The target was a VPS37 C-terminal domain-containing protein from Pentapetalae.

Target sequence: MFKFWGSQEEQVRPPPDVSTQSWYPPSVSSSRPGTPGSTSSNHSSSQRLSDRPQSPSHVSPAEAAGIISALKDKSVDELRKLLSDKDTYNQFFLSLDQVKIQNNLRDELRKETLQLASENLEKEPRIMELRNQCSIIRTTELAAAKEKLNELDQKKEEILKLCSPASLLRRLQESMKETEEESDNLHRQLLDREIDLSSFTHKYKKLRISYHQRALIQLAARTT

Starting minibinder sequence: MSKKESIKFLFKLKKLFEKIIDKVLEIAEKSDDDDDDNKEIVSLILKKLDKFYKNLVQFVKKNL

Here is the predicted structure of the unmutated complex.
Amino acid sequence: MFKFWGSQEEQVRPPPDVSTQSWYPPSVSSSRPGTPGSTSSNHSSSQRLSDRPQSPSHVSPAEAAGIISALKDKSVDELRKLLSDKDTYNQFFLSLDQVKIQNNLRDELRKETLQLASENLEKEPRIMELRNQCSIIRTTELAAAKEKLNELDQKKEEILKLCSPASLLRRLQESMKETEEESDNLHRQLLDREIDLSSFTHKYKKLRISYHQRALIQLAARTT
Amino acid sequence: MSKKESIKFLFKLKKLFEKIIDKVLEIAEKSDDDDDDNKEIVSLILKKLDKFYKNLVQFVKKNL
């Protein structure tokens, strides 16, 4: 019986995003009219195998024979009462084995459905708690870590641009050019008498030592 | 000679050039400070010495 329920639920997987899970209406269960069923004539074991008719409205020959046998023992007056009295008819109908089996199956399905519904409702507080925990982690620890990572990545890229081989060589070349211009200016100042020889010697020596050291550093960087 | 040994040699050569500059400037400072010809000669010598050193470094660089 649970298989029929599960089949009508569509092998329904728990759909996280489907709020309107299609309840498959079971009102058209596998009722097939006119299936006599080739029953074994061999008793209640055969009836247990017949307990899975494909249609609730179909009665096997063995079941029909059982109903006929129950009616056969009734007097004419008892049969008239069955035809005329609704309560007598209903009591006879409910006493039938096939009706009892179907009612028991219905009751077991109802019980099982209520149990599953109850179990599903009991999970809601846990789901809400886990969602709250995820929200707290996302808005606090993860957000702070992502911001720190982005900040460090930006600093890394900035440093890599400033320390690139091309950037260092350009800055070294500019420094050497400036030193050369200043050296030329010192020669002009000496010849124009704007600076005495003693001041010239100290400044010029410093500039040329620095220039030639930077030139050798540039050469060493290119050969390594 | 390896490239590393050649670079070390160039740094030694730079120190020798520094000593030569010191000597030229020492000689120039003992000369008459008021002589414009002396200043012009010192300037010319220092420019030629610097060019010679640059040419020597360039020669070693081409053989690296």
């Amino acid at each position: 019986m649970f298989k029929f329920w599960g089949s009508q639920e569509e092998q329904v997987r728990p759909p996280p995003d489907v709020s309107t899970q299609s309840w498959y209406p079971p009102s058209v269960s596998s009722s097939r009219p006119g299936t006599p069923g080739s029953t074994s004539s061999n008793h209640s074991s055969s009836q247990r195998l017949s307990d899975r008719p494909q249609s609730p409205s179909h009665v096997s020959p063995a079941e029909a024979a059982g109903i006929i046998s129950a009616l056969k023992d009734k007097s004419v007056d008892e049969l008239r009462k069955l035809l005329s009295d609704k309560d007598t008819y209903n009591q006879f109908f409910l006493s039938l084995d096939q009706v009892k089996i179907q009612n028991n199956l219905r009751d077991e399905l109802r019980k099982e459905t209520l149990q599953l519904a109850s179990e599903n409702l009991e999970k809601e507080p846990r789901i809400m708690e886990l969602r709250n925990q995820c929200s707290i982690i996302r808005t606090t620890e993860l957000a702070a870590a992502k911001e720190k990572l982005n900040e460090l990545d930006q600093k890394k890229e900035e440093i890599l641009k400033l320390c690139s081989p091309a950037s260092l060589l350009r800055r070294l070349q500019e420094s050497m050019k400036e030193t050369e211009e200043e050296s030329d200016n010192l020669h002009r100042q000496l010849l124009d008498r704007e600076i005495d020889l003693s001041s010239f010697t100290h400044k010029y020596k410093k500039l040329r030592i620095s220039y030639h050291q930077r030139a050798l550093i540039q050469l060493a960087a290119r050969t390594t | 000679m390896s490239k590393k040994e050649s670079i070390k040699f160039l740094f030694k050569l730079k120190k020798l050039f520094e000593k030569i500059i010191d000597k030229v400037l020492e000689i120039a400072e003992k000369s008459d400070d008021d002589d414009d010809d002396n200043k012009e000669i010192v300037s010319l010598i220092l420019k030629k010495l610097d060019k010679f050193y640059k040419n020597l470094v360039q020669f070693v660089k081409k053989n690296l």

All structures and binding outcomes described here were computed, not measured.

The first step was E18Q, in the binder's first helix, where Glu18 lay against the target's Ile209. With this substitution, predicted binding went down. The variant could not be placed reliably on the target, so its contacts offered no explanation, although the lost negative charge may have mattered. The starting sequence remained the working design.

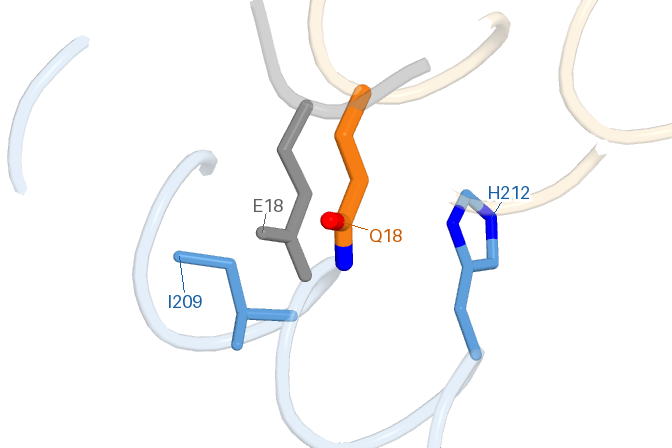
E18Q is shown near the target's Ile209 and His212, with the old side chain in gray, the new one in orange and target residues in blue. Each close-up shows one of several predicted models, with close polar atoms joined by dashes; the text follows the consensus of the predictions, so the two can differ.

The next step, D50Y, was in the second helix, where Asp50 formed a salt bridge with the target's Arg208 and a hydrogen bond with its His212. The effect on predicted binding was negative. No dependable bound structure emerged, but a bulky, neutral ring was probably a poor replacement for a carboxylate serving those partners. Asp50 stayed.

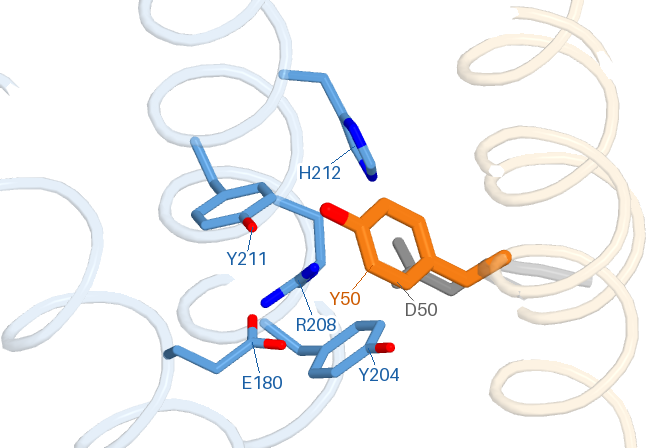
The D50Y variant is overlaid on the earlier design's pose, near the target's Glu180, Tyr204, Arg208, Tyr211 and His212.

L10I altered a first-helix leucine that rested on the target's Leu216. Modelled binding by the variant trailed that of the working design. Its position on the target was uncertain, so any reason was tentative: isoleucine branches closer to the backbone and may have fitted less well despite being similarly hydrophobic. Leucine was retained.

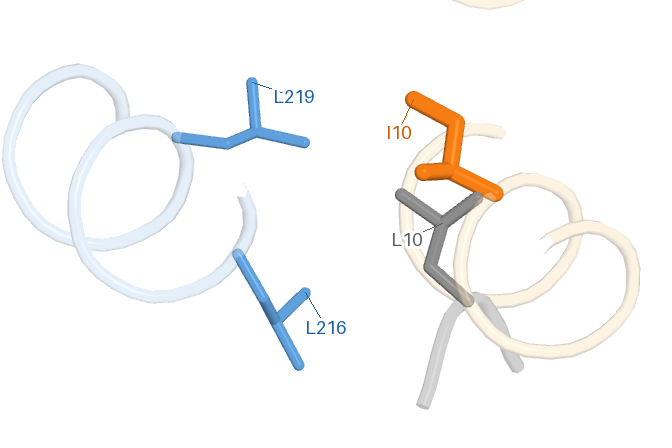
L10I is shown beside the target's Leu216 and Leu219.

K39R changed a second-helix lysine that touched the target's Leu190 and sat near the like charge of its Arg193. The variant was predicted to bind far more strongly than the working design. Arg39 kept the Leu190 contact, leaned against Arg193 and hydrogen-bonded to the target backbone at Leu190 and Ile195. Nearby, the binder's Asp33, Asp34 and Glu40 gained contacts with the target's Leu197, Arg193 and Leu191, respectively. Arginine's guanidinium group can donate hydrogen bonds in several directions, which likely anchored this region despite the neighboring positive charge. K39R was carried forward.

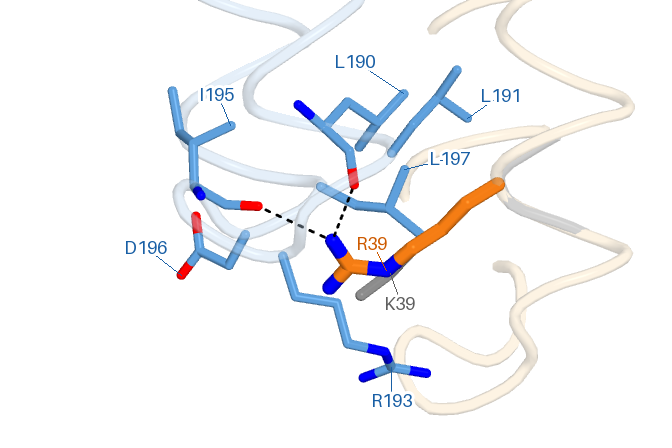
K39R is shown among the target's Leu190, Leu191, Arg193, Ile195, Asp196 and Leu197.

Y53F removed the hydroxyl from a second-helix tyrosine that lay against the target's His212. Introducing it increased the binder's predicted affinity. Phe53 still met His212, and the binder's Val57 now reached the target's Leu216. The ring apparently sufficed, and a less polar side chain may have let this hydrophobic patch settle more closely. Y53F joined the working design.

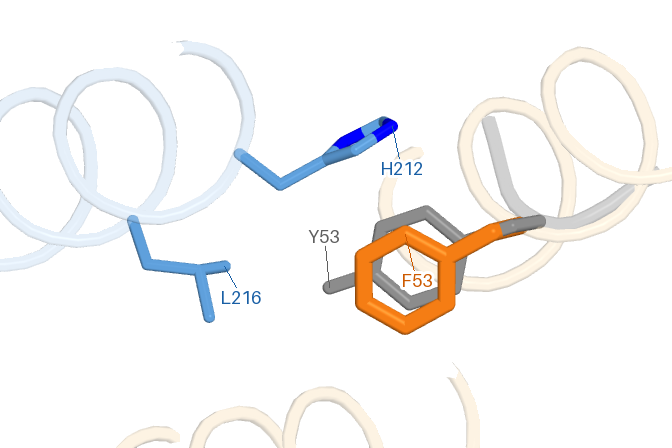
Y53F is shown with the target's His212 and Leu216.

S43A replaced a second-helix serine that hydrogen-bonded to the target's His187. Computed binding fell as a result. Ala43 only grazed the target's His187 and Leu190, although the binder's Ala28 gained a contact with target Leu197. Loss of the hydrogen bond was the likely cost, and serine was kept.

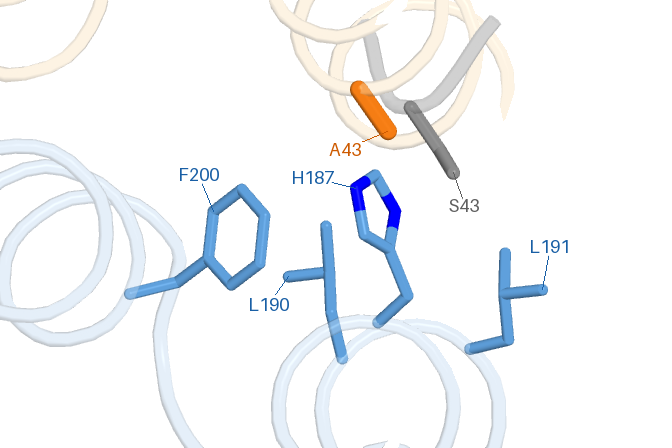
S43A is shown facing the target's His187, Leu190, Leu191 and Phe200.

E29H changed a first-helix glutamate that touched and hydrogen-bonded to the target's Thr201. The predicted effect on binding was about neutral. His29 merely brushed the target's Leu197 and Ser198. Elsewhere, binder Lys14 gained a contact with target Ile209, while the losses included the salt bridge from binder Asp34 to target Arg193. The glutamate's hydrogen bond seemed dispensable, but the substitution was not adopted.

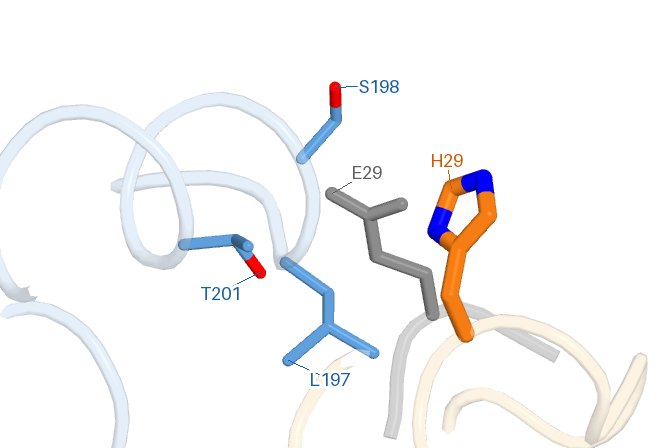
E29H is shown near the target's Leu197, Ser198 and Thr201.

K14F replaced a first-helix lysine that ran along the target's His212, Gln213 and Leu216 and hydrogen-bonded to Gln213. The variant's predicted binding resembled that of the working design. Phe14 covered the same residues plus the target's Ile209, without the hydrogen bond. Added nonpolar contact perhaps balanced the polar loss, and Lys14 remained.

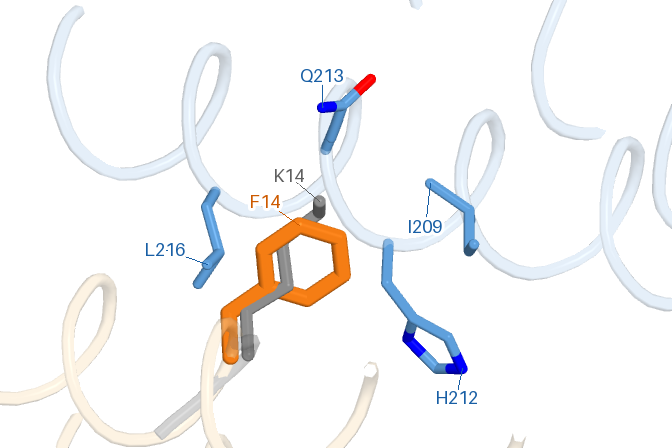
K14F is shown against the target's Ile209, His212, Gln213 and Leu216.

D33L lay in the loop between the binder's helices, where Asp33 touched the target's Leu197. In the prediction, the variant seemed to bind about as strongly as the working design. Leu33 made no lasting contact, and the binder's Asp34 lost its salt bridge to the target's Arg193. Those interactions apparently contributed little, and the working design was unchanged.

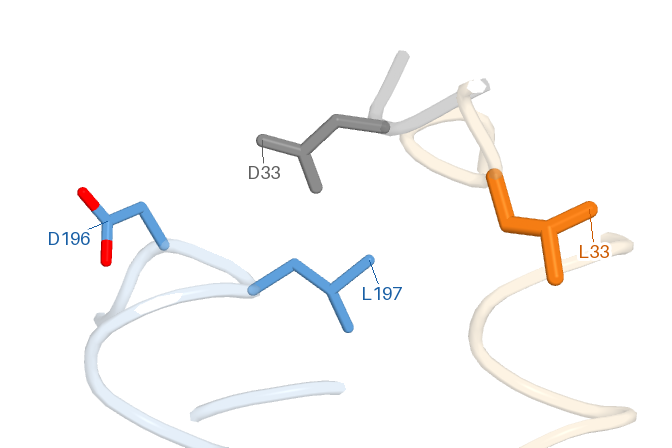
D33L is shown beside the target's Asp196 and Leu197.

D34E lengthened the neighboring loop residue, which held the target's Arg193 through a backbone hydrogen bond and a salt bridge. The substitution left predicted affinity essentially unchanged. Glu34 made both interactions too, suggesting that the loop could accommodate either acid. Asp34 was retained.

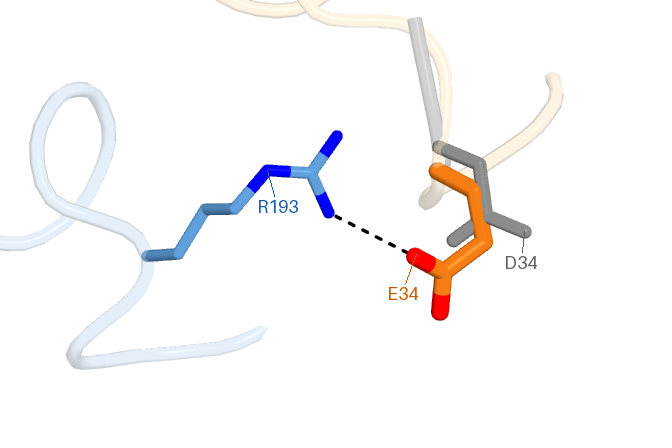
D34E is shown with the target's Arg193.

S43L returned to the second-helix serine and its hydrogen bond with the target's His187. Predicted binding went down sharply. Leu43 contacted the target's His187, Leu190, Leu191 and Phe200 but could not make that bond. First-helix contacts also shifted, with the binder's Asp22 and Leu25 no longer resting on the target's Lys205. The missing hydrogen bond, compounded by nonpolar bulk that may have displaced the binder, probably outweighed the broader contact. The substitution was discarded.

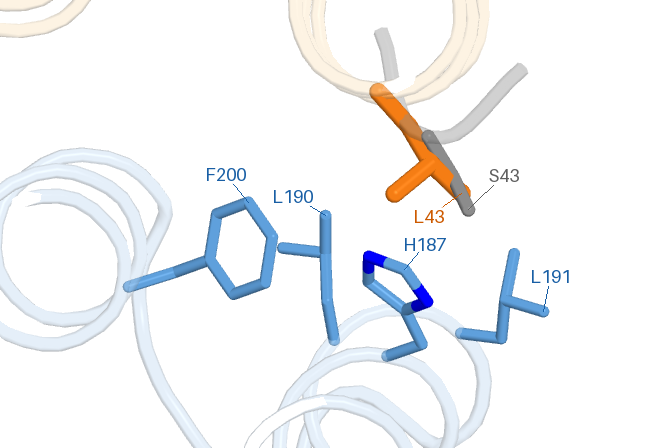
S43L is shown among the target's His187, Leu190, Leu191 and Phe200.

F11L exchanged a first-helix phenylalanine that sat on the target's Leu216. Its effect on computed binding was negative. Leu11 still reached Leu216, but the binder's Val57 no longer did, and contacts with the target's Leu191 and Lys205 were lost, although binder Phe17 gained one with target Arg208. The larger ring may have supported the wider packing arrangement, and Phe11 stayed.

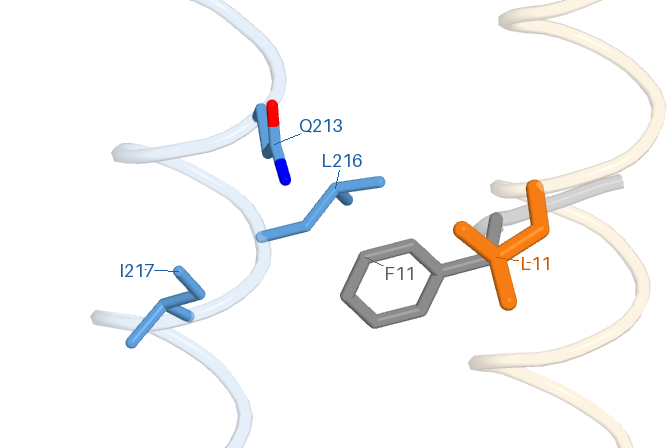
F11L is shown near the target's Gln213, Leu216 and Ile217.

L25E put an acid in place of a first-helix leucine that touched the target's Thr201 and Lys205. The variant's predicted binding surpassed that of the working design. Glu25 kept the Thr201 contact, hydrogen-bonded to the target's His202 and formed a salt bridge with Lys205. The binder's Phe17, Ile21 and Ala28 gained contacts, while its Glu29 let go of Thr201. A carboxylate likely suited this polar, positively charged patch better than a hydrocarbon did. L25E was carried forward.

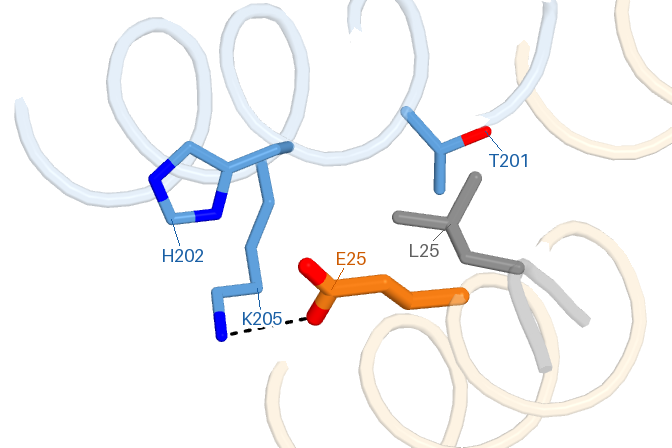
L25E is shown with the target's Thr201, His202 and Lys205.

R39Q replaced the second-helix arginine that lay against the target's Leu190 and Arg193 and bonded to its backbone at Leu190 and Ile195. The modelled variant appeared to bind far less strongly than the working design. Gln39 kept only the packing against Leu190, and the binder's Asp33 and Asp34 lost their hydrogen bonds to the target. Removing the like charge near Arg193 did not compensate, which suggested that arginine's reach and hydrogen bonding also held the loop in place. Arg39 was kept.

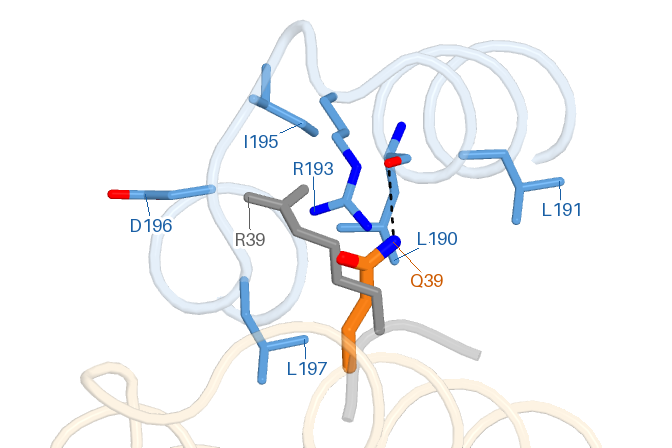
R39Q is shown among the target's Leu190, Leu191, Arg193, Ile195, Asp196 and Leu197.

S43N placed an amide at the second-helix position where serine hydrogen-bonded to the target's His187. Introducing it left computed affinity about the same. Asn43 preserved that bond and touched the target's Leu190, while binder Leu46 lost contact with target Phe200. Alongside the alanine and leucine results, this suggested that the hydrogen bond mattered more than side-chain size alone. Serine remained in the working design.

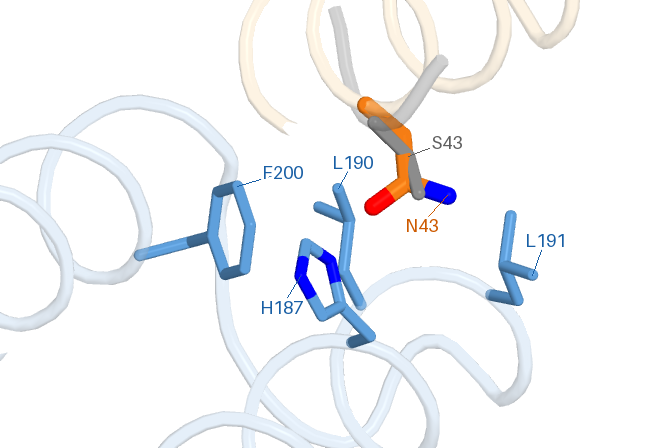
S43N is shown facing the target's His187, Leu190, Leu191 and Phe200.

A28S added a hydroxyl to a first-helix alanine that nestled against the target's Leu197 and Thr201. Predicted binding more or less stayed put. Ser28 kept both contacts and added a hydrogen bond to Thr201, whose benefit may have been offset by the cost of taking the hydroxyl out of water. The substitution was not adopted.

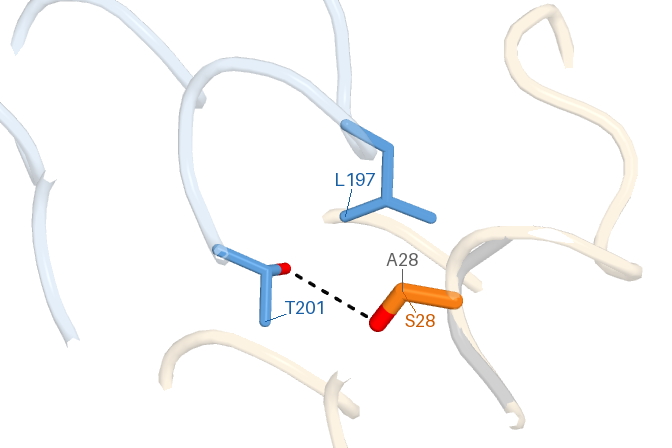
A28S is shown beside the target's Leu197 and Thr201.

K12E reversed the charge of a first-helix lysine that had no consistent contact with the target. The effect on modelled binding was neutral. Glu12 found no stable partner either, so the position probably lay outside the interface. Lys12 stayed.

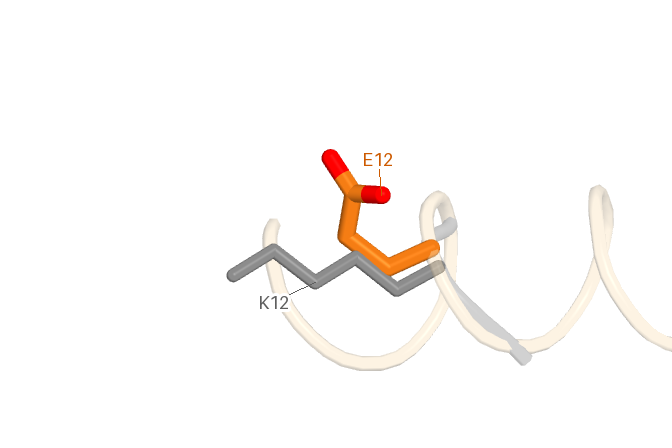
K12E is shown with no target residue close enough to be drawn.

I7N changed an isoleucine early in the first helix that rested on the target's Ala220 and Thr223. The variant's predicted binding fell short of the working design's. Asn7 had no lasting contact, and the binder's Phe11 and Lys14 lost their contacts with the target's Leu216 and His212, respectively. A hydrophobic side chain probably helped hold this end of the helix down, and Ile7 was retained.

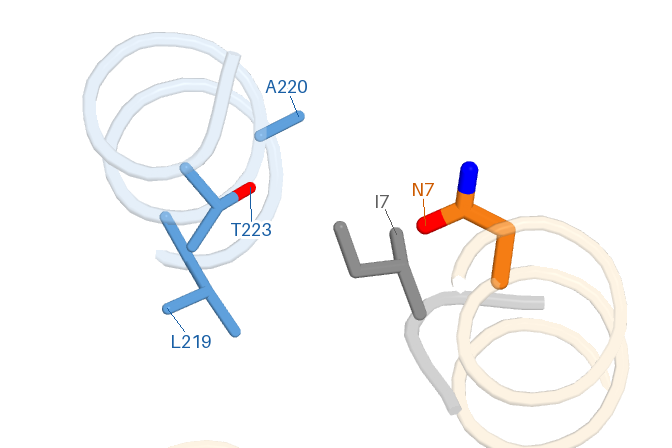
I7N is shown near the target's Leu219, Ala220 and Thr223.

The best design overall carried K39R, Y53F and L25E. It was predicted to bind far better than the starting sequence, and its interface was modelled with confidence.

Final sequence: MSKKESIKFLFKLKKLFEKIIDKVEEIAEKSDDDDDDNREIVSLILKKLDKFFKNLVQFVKKNL

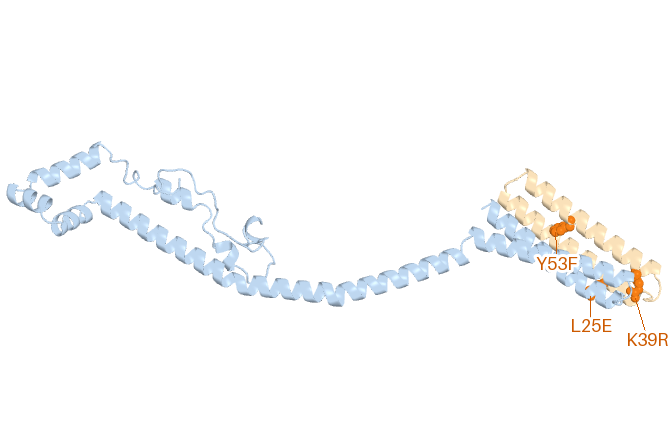
The final complex is shown with the target in pale blue, the binder in pale orange and the side chains that differ from the start as orange spheres.

Taken together, the predictions favored a binder that matched each stretch of the target's largely helical surface. Around the target's His212, Leu216 and Ala220, they favored hydrophobic side chains of particular shapes: the binder's Ile7, Leu10, Phe11 and Phe53. Along the more polar middle, they favored acids, with binder Glu25 facing target His202 and Lys205, and binder Asp50 facing target Arg208 and His212. The binder's Glu18 was also preferred to glutamine, for less clear reasons. Toward the target's loop, the strongest preferences were for arginine at binder position 39, bonding to the target backbone at Leu190 and Ile195, and for serine or asparagine at position 43, bonding to target His187.

Binder positions 12, 14, 28, 29, 33 and 34 tolerated the substitutions tried without a predicted gain. The changes to avoid, according to the predictions, were lysine or glutamine at 39, a nonpolar side chain at 43, loss of the acid at 18, 25 or 50, a more polar residue at 7 or 53, and even the conservative hydrophobic swaps tried at 10 and 11.